The target is a helix-turn-helix transcriptional regulator, possibly a single domain of it.

Target sequence: MAVVAGGVVDHDARFQRAIELIGKRWTGAVVKALMSKPARFNQLLAGIPGISDRVLTERLRELETEGLVERLVDPGPPVRVSYRLTARGRAVQPILFAMHGLGRQLTPAASAQASRTLTGPLVP

Starting nanobody, numbered sequentially along the chain: DVQLVESGGGLVQPGGSLRLSCAASESDLSIYDIAWYRQGPGEQRELVAVILTGGSTFYADSVKGRFTISRDNAKNMVYLLMSNLRPEDTAVYYCNRLVNSPWGQGTQVTVSS

Backbone model:
């Protein structure tokens, strides 16, 4: 396979695309949910707290377009569609581990509101 | 969360043809797997045809060779072309996403001499 000489621009463009893909909200959660086994859409939707149907649809489509996720089609009956990581998609796992480690090093988020809770029996 | 509306049903003689339409009001259908289902009198709803986002199609054995599901992304429509209709095809037809999603009103197809 020929290697493109002087590919600094090509390297930067692909690196930027990878950063933007992995940096989108929910992308890491979707990849993490697929690390152990293939899953159907509703299993992913139920298994990733807070993700919406539309966002899950968009993230799966983006991951599929980049070759990190593939659709498994069981013709049935009835026909069933599930998703799994490709070999390229599994290469994201070390990145997720590194990001998890980075997260433990970040400054804790400032509390949006500190609540003082008075507790105790009103009637003995 | 995708609302789909079925249309195009009606009364047709055996051997006739009919094209059903599936439209969405606020959503881009091109990003969803879409299926047609039908429910005959006193029967459970059954899957009839599927079109995946990549264009692959699947059919129930009872309709293979007679029904064609298709997608027109420019019009944001999914169609079910039904040919050589039989009395047993009489049912309310629904389009929906392949995944669990709310049902529309459906469109009645009646095949009767």
């Amino acid at each position: 396979m020929a290697v493109v000489a002087g590919g600094v621009v090509d390297h930067d463009a692909r690196f930027q695309r990878a950063i933007e893909l992995i940096g989108k909200r929910w992308t890491g959660a979707v990849v993490k949910a697929l690390m152990s086994k293939p899953a159907r859409f509703n299993q992913l939707l139920a298994g990733i707290p807070g993700i919406s149907d539309r966002v899950l649809t968009e993230r799966l489509r983006e991951l599929e377009t980049e070759g990190l996720v593939e659709r498994l089609v069981d013709p049935g009956p009835p026909v069933r569609v599930s998703y799994r990581l490709t070999a390229r998609g599994r290469a994201v796992q070390p990145i997720l581990f590194a990001m998890h480690g980075l997260g433990r090093q970040l400054t804790p988020a400032a509390s949006a509101q500190a609540s003082r809770t008075l507790t105790g029996p009103l009637v003995p | 969360d995708v609302q789909l509306v079925e249309s195009g049903g009606g009364l047709v003689q055996p051997g006739g043809s009919l094209r059903l339409s599936c439209a969405a009001s606020e959503s881009d259908l091109s990003i969803y797997d879409i299926a047609w289902y039908r429910q005959g009198p006193g029967e459970q709803r059954e899957l009839v045809a599927v079109i995946l986002t990549g264009g692959s199609t699947f059919y129930a054995d009872s309709v293979k060779g007679r029904f064609t599901i298709s997608r027109d992304n420019a019009k944001n429509m999914v169609y079910l072309l039904m040919s050589n209709l039989r009395p047993e095809d009489t049912a309310v037809y629904y389009c929906n996403r392949l995944v669990n999603s709310p049902w529309g009103q459906g469109t009645q197809v009646t095949v009767s001499s």

All structures and outcomes here come from computational prediction, and none has been confirmed by experiment.

The first trial, with the starting nanobody as the baseline, is L98M. Leu98, in the binder's CDR3, makes only glancing contact with Val79 and Val81 of the target. The mutation is disfavored by the calculation. Met98 brushes the same valines just as lightly, so the contacts do not explain the difference. Possibly leucine's branched side chain supports the loop better than a more flexible methionine.

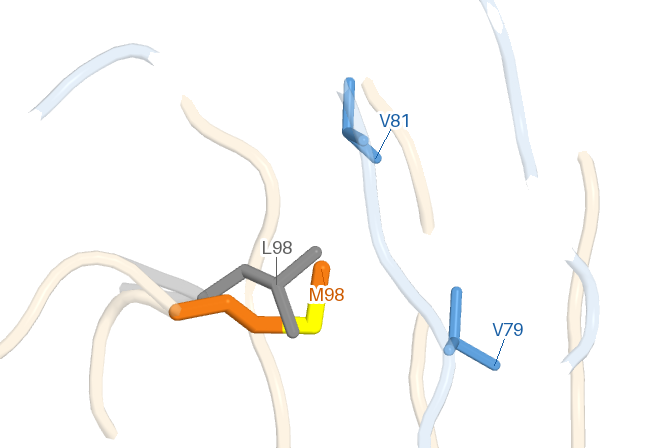
L98M beside target Val79 and Val81, with the old side chain in gray, the new one in orange and target residues in blue. Throughout, dashed lines are the polar contacts of just the one model drawn; the discussion ignores those that don't recur across predictions.

V50I adds a carbon to binder Val50, a CDR2 residue that rests against Val79 in a loop of the target. The calculation strongly disfavors it, and the variant has no reliable predicted placement on the target. Isoleucine keeps valine's hydrophobic character and its branching near the backbone, which points to size as the likely problem. The baseline keeps Val50.

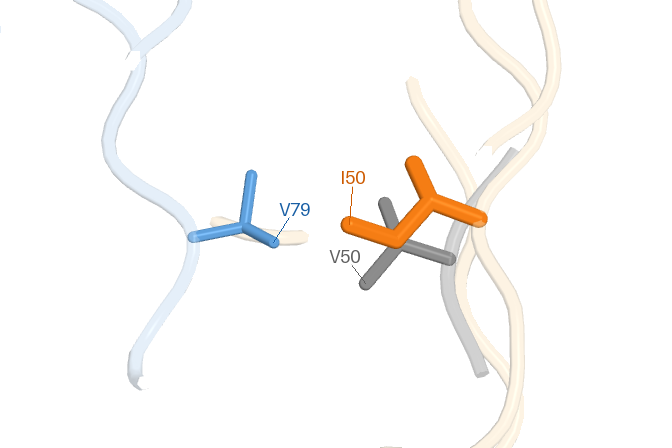
V50I shown with target Val79.

Also in CDR2, binder Leu52 lies against Val73 on a target strand, and L52A cuts it back to a methyl group. This is heavily disfavored, leaving the binding arrangement uncertain. Alanine probably cannot reach Val73, so a hydrophobic surface that leucine fits well would be left uncovered.

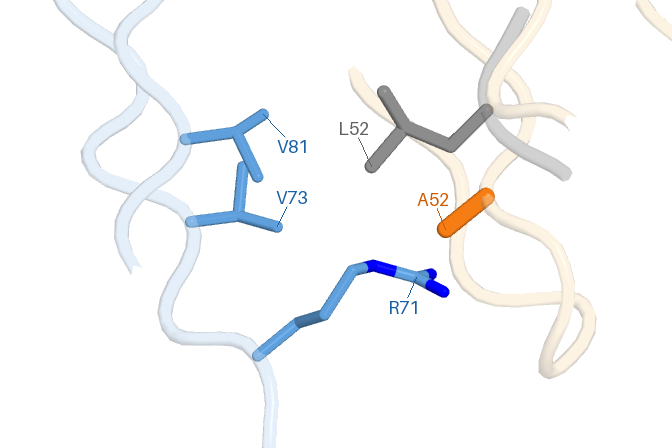
L52A near target Arg71, Val73 and Val81.

The next trial, D33T, concerns CDR1, where the binder's Asp33 forms a salt bridge with Arg71 on a target strand. The calculation comes out strongly against threonine and yields no trustworthy complex. A hydroxyl can accept a hydrogen bond but cannot balance arginine's positive charge, so loss of the ion pair is the likely cause.

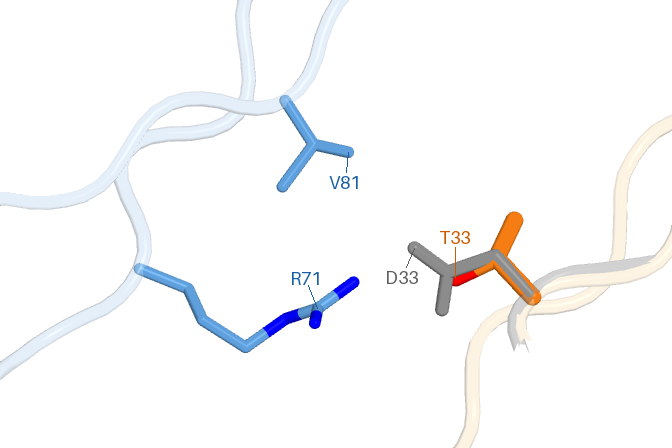
D33T laid onto the earlier design's pose, with target Arg71 and Val81.

Y32K replaces the neighboring binder residue, Tyr32, whose side chain leans on Thr57 in a target helix. Lysine is disfavored by a wide margin, and no dependable new contacts can be read. It may be unwelcome because it brings a positive charge toward a helix that already carries Arg54 and Arg61. The aromatic ring could also help hold CDR1 in shape, and this mutation cannot separate the two effects.

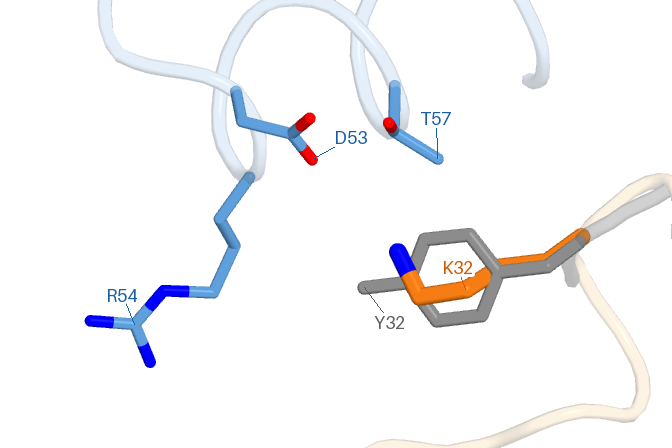
Y32K alongside target Asp53, Arg54 and Thr57.

D33N returns to the binder aspartate paired with target Arg71 and turns its carboxylate into an amide. The calculation strongly disfavors this too, and cannot settle how the chains meet. This is a cleaner test than threonine, since asparagine has nearly the size and shape of aspartate and can still form hydrogen bonds. The negative charge itself appears to be what matters.

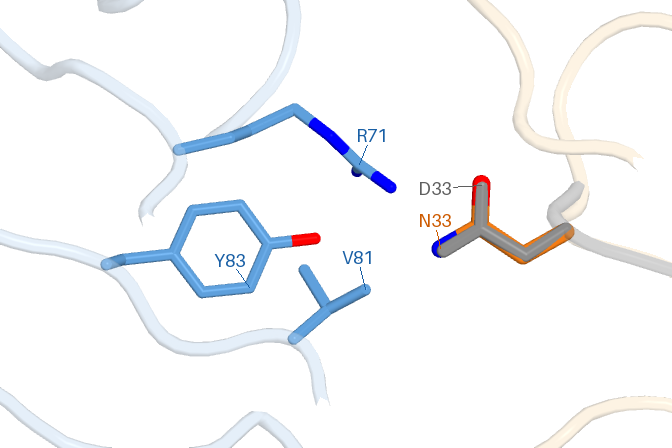
D33N superimposed on the earlier design's pose, with target Arg71, Val81 and Tyr83.

In CDR3, binder Arg97 forms a salt bridge with Asp53 on a target helix. R97F puts an aromatic ring in its place, and is sharply disfavored. The predicted complex is too uncertain to interpret. Although the target's Phe41 is nearby, any hydrophobic contact on offer there seems a poor exchange for leaving Asp53 without its positive partner.

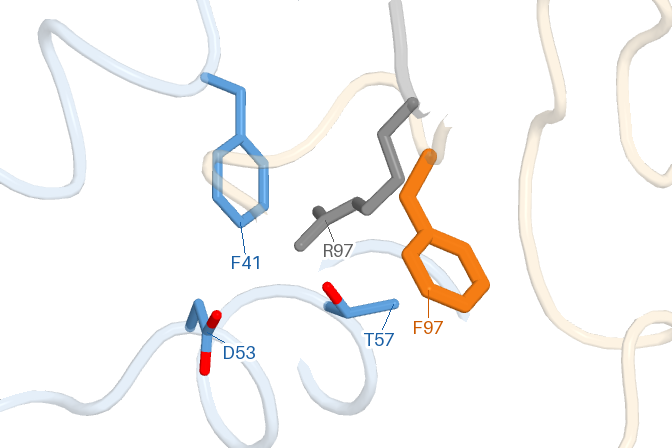
R97F with target Phe41, Asp53 and Thr57.

L52F enlarges the binder leucine that covers target Val73. The calculation disfavors the mutation heavily and finds no convincing way to seat the variant. Taken with the alanine result, this suggests that hydrophobicity is not enough at position 52. Alanine is probably too short, while a rigid, flat ring is probably too bulky or the wrong shape for the space leucine fills.

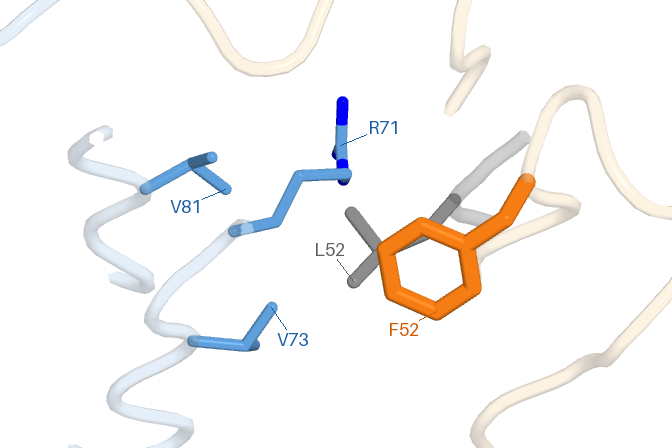
L52F next to target Arg71, Val73 and Val81.

With V50L, the binder valine against target Val79 becomes longer and branches farther from the backbone. The result is strongly disfavored, again without a credible binding geometry. Leucine and isoleucine differ in shape but each adds a carbon, so their shared outcome suggests a snug site with little room beyond valine. The starting nanobody is still the baseline.

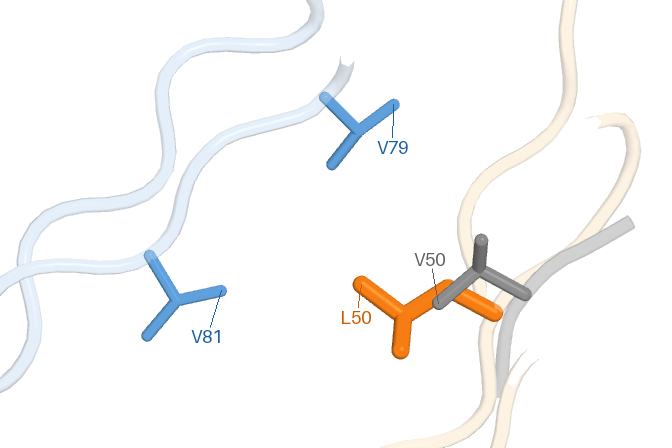
V50L by target Val79 and Val81.

T53Y changes the binder's Thr53, in CDR2, which only grazes target Arg71. This mutation is favored by the calculation and is carried forward as the new baseline. Tyr53 lies against Arg61 and Arg71 of the target and forms hydrogen bonds with Glu64 and Arg71. The gain plausibly comes from reaching a surface that threonine is too short to use, between the target's helix and strand. Tyrosine suits such a spot because its ring can rest along arginine side chains while its hydroxyl both donates and accepts hydrogen bonds.

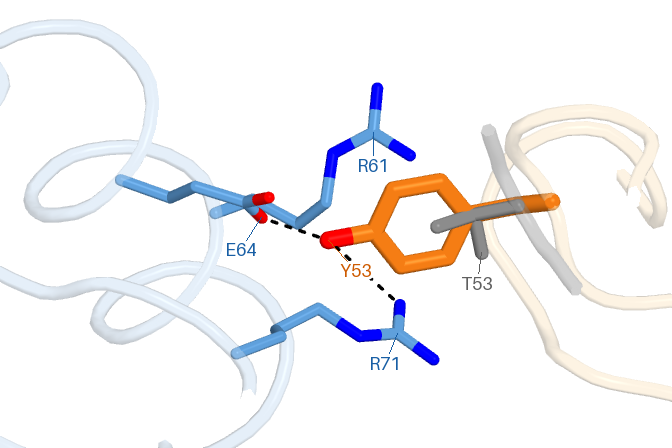
T53Y among target Arg61, Glu64 and Arg71.

On the Tyr53 baseline, F58W expands another aromatic residue of CDR2. The binder's Phe58 sits against a nonpolar patch made of target Val73, Pro75 and Val79. The calculation strongly disfavors tryptophan. Trp58 still touches Pro75 and Val79 and gains a hydrogen bond to the backbone of Pro75, but it loses Val73. The larger ring probably has to sit differently, and the new hydrogen bond does not seem to repay the poorer hydrophobic fit.

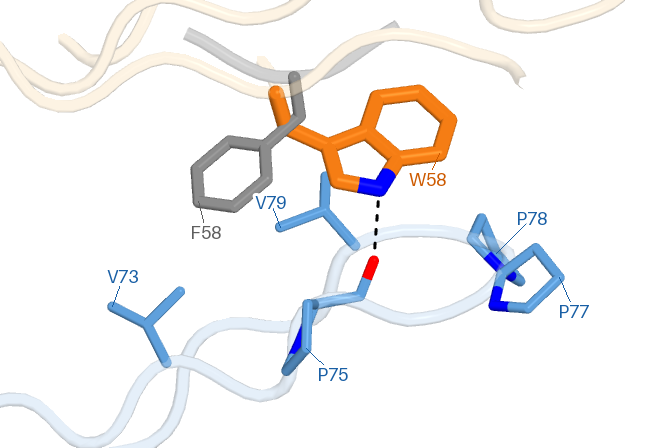
F58W with target Val73, Pro75, Pro77, Pro78 and Val79.

I31L swaps one isomer for another in CDR1, where binder Ile31 rests on target Arg61. The calculation is essentially indifferent, and the baseline retains isoleucine. Leu31 only skims Thr57 and Arg61, and elsewhere binder Leu98 loses the firmer contact with target Val79 that it has in the baseline. Since these losses cost so little, the exact fit at position 31 is probably not critical, at least between such similar side chains.

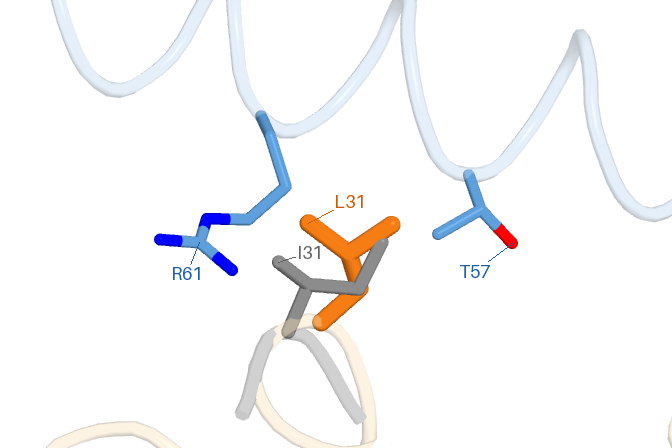
I31L close to target Thr57 and Arg61.

L98P places a proline in CDR3, at the binder leucine that now lies against target Val79. It is disfavored by a large margin. Pro98 has no persistent contact with the target, and the changes spread to other loops: binder Ile31 leaves target Arg61, and binder Tyr53 loses its hydrogen bond to target Arg71. Proline restricts the backbone and lacks an amide hydrogen, so it may distort CDR3 and shift the whole nanobody. With the milder methionine result, this hints that Leu98 has a structural role as well as a contact.

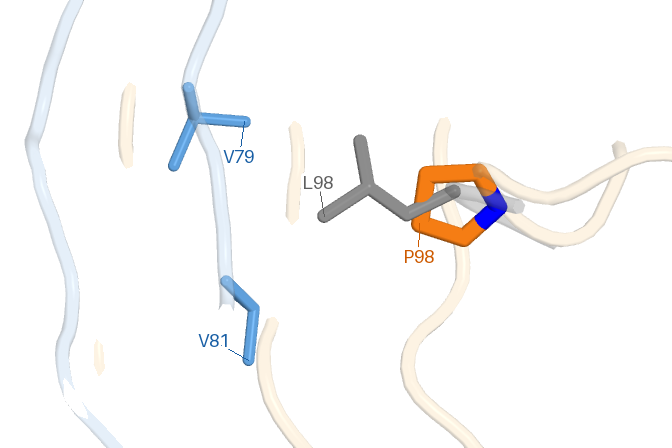
L98P opposite target Val79 and Val81.

N100G removes the side chain of binder Asn100, a CDR3 residue with no sustained contact with the target. The calculation favors glycine, and the design with Tyr53 and Gly100 becomes the baseline. Gly100 makes no lasting contact either, and binder Tyr32 even comes away from target Thr57, so the contacts do not account for the gain. Glycine permits backbone angles that are difficult for other residues and may let CDR3 turn more easily. The result also suggests that the earlier penalty for Lys32 involves more than losing Thr57.

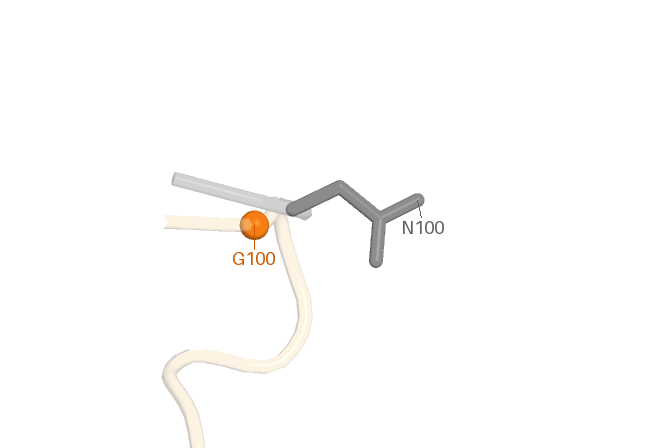
N100G, with no target residue near enough to be drawn.

One position along, S101G trims binder Ser101, which likewise has no consistent contact with the target. This is neither favored nor disfavored by the calculation, so serine stays. Gly101 also remains off the interface. Whatever glycine contributes at position 100 therefore seems specific to that site, rather than a general benefit of a more flexible CDR3.

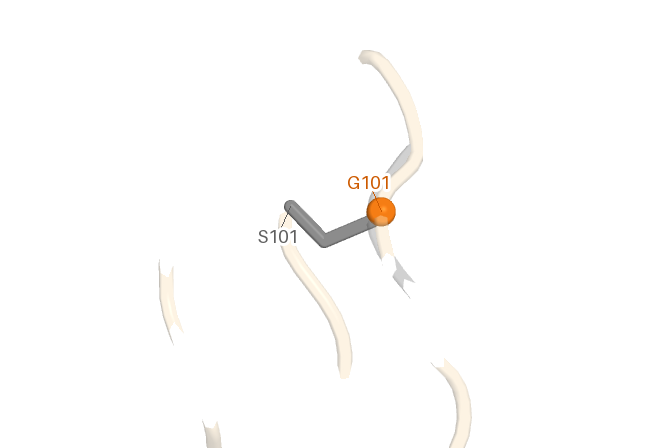
S101G, with no target residue within drawing range.

Y53F deletes the hydroxyl of binder Tyr53, which in the current baseline touches target Arg61, Glu64 and Arg71 and hydrogen-bonds to Glu64. The calculation disfavors the mutation strongly. Phe53 keeps only the contact with Arg61. Elsewhere, binder Ile31 and Tyr32 regain target Thr57, and the backbone of Ile31 forms a hydrogen bond with Arg61, but these additions do not compensate. Because the mutation isolates the hydroxyl, it suggests that tyrosine's advantage depends on its polar tip, which both bonds to Glu64 and may hold the ring against Arg71.

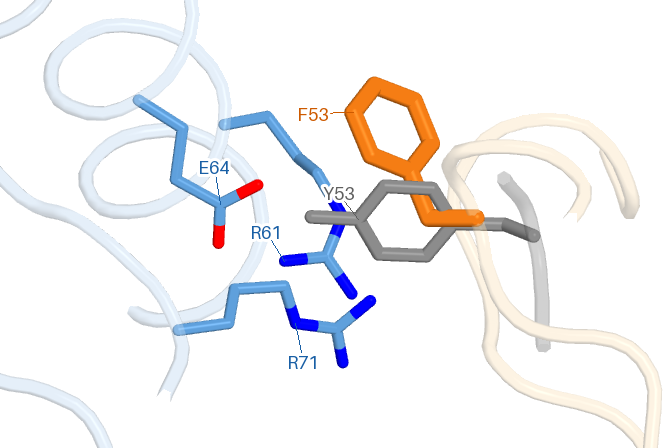
Y53F with target Arg61, Glu64 and Arg71.

R97I puts a branched aliphatic residue in place of the binder arginine that pairs with target Asp53. The mutation is heavily disfavored, and the variant's position on the target is unresolved. Isoleucine and phenylalanine give the same outcome despite different shapes and different baselines. The simplest reading is that the site needs arginine's charge, and perhaps its reach.

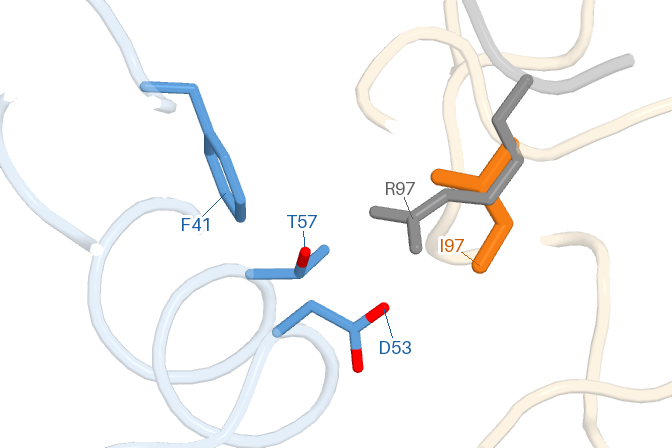
R97I in the vicinity of target Phe41, Asp53 and Thr57.

D33G strips away the binder side chain that makes the salt bridge to target Arg71. The calculation is strongly against it, with no dependable complex to inspect. Glycine may also loosen CDR1, but what it shares with threonine and asparagine is the missing negative charge. The contacts added by binder Tyr53 apparently cannot stand in for that ion pair.

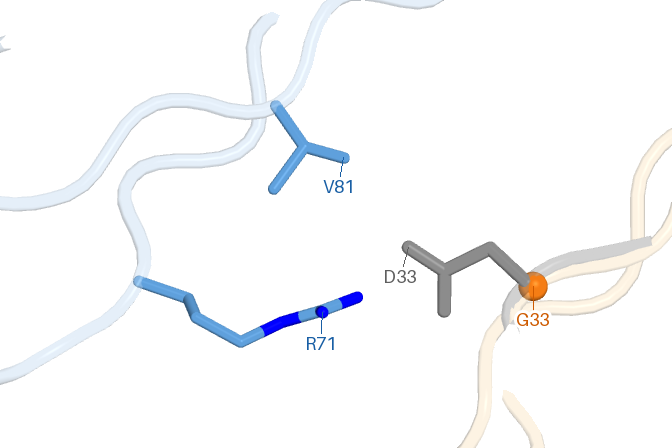
D33G overlaid on the earlier design's pose, with target Arg71 and Val81.

The best design overall is T53Y+N100G. It is strongly favored by the calculation over the starting nanobody, although its interface is predicted with only moderate confidence.

Final sequence: DVQLVESGGGLVQPGGSLRLSCAASESDLSIYDIAWYRQGPGEQRELVAVILYGGSTFYADSVKGRFTISRDNAKNMVYLLMSNLRPEDTAVYYCNRLVGSPWGQGTQVTVSS

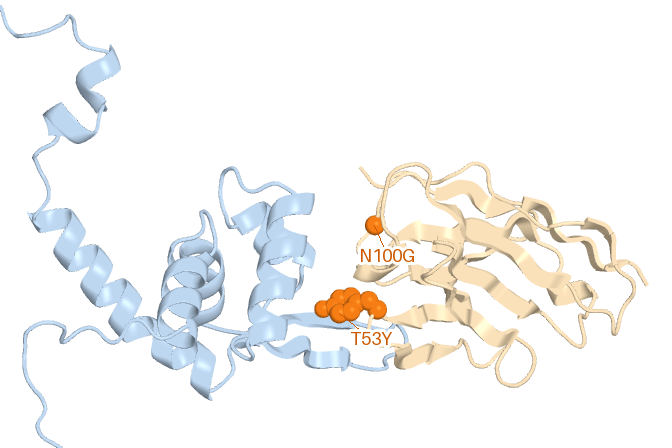
The whole final complex, with the target in pale blue, the binder in pale orange and the side chains that differ from the start as orange spheres.

Against this target, the predictions favor a binder that combines charge pairing with a closely fitted hydrophobic surface. Binder Asp33 supplies the negative charge for target Arg71, and binder Arg97 the positive charge for target Asp53. Every uncharged replacement tried at either position is strongly disfavored.

The target's nonpolar strand and loop surface appears to select for size and shape. The preferred binder residues are Val50 against Val79, Leu52 against Val73 and Val81, Phe58 across Val73, Pro75 and Val79, and Leu98 against Val79. Larger side chains at 50, 52 and 58 are best avoided, as are alanine at 52 and methionine or especially proline at 98.

The target's charged patch of Arg61, Glu64 and Arg71 favors tyrosine at binder position 53, with the hydroxyl intact. In the binder's CDR1, position 31 accepts isoleucine or leucine beside target Arg61, while Tyr32 is much preferred to lysine. In CDR3, Val99 touches target Phe41 and forms a backbone hydrogen bond with target Asn42, though its importance is untested. Just beyond it, the predictions favor glycine over asparagine at position 100, probably for the loop's shape, and make no distinction between serine and glycine at 101.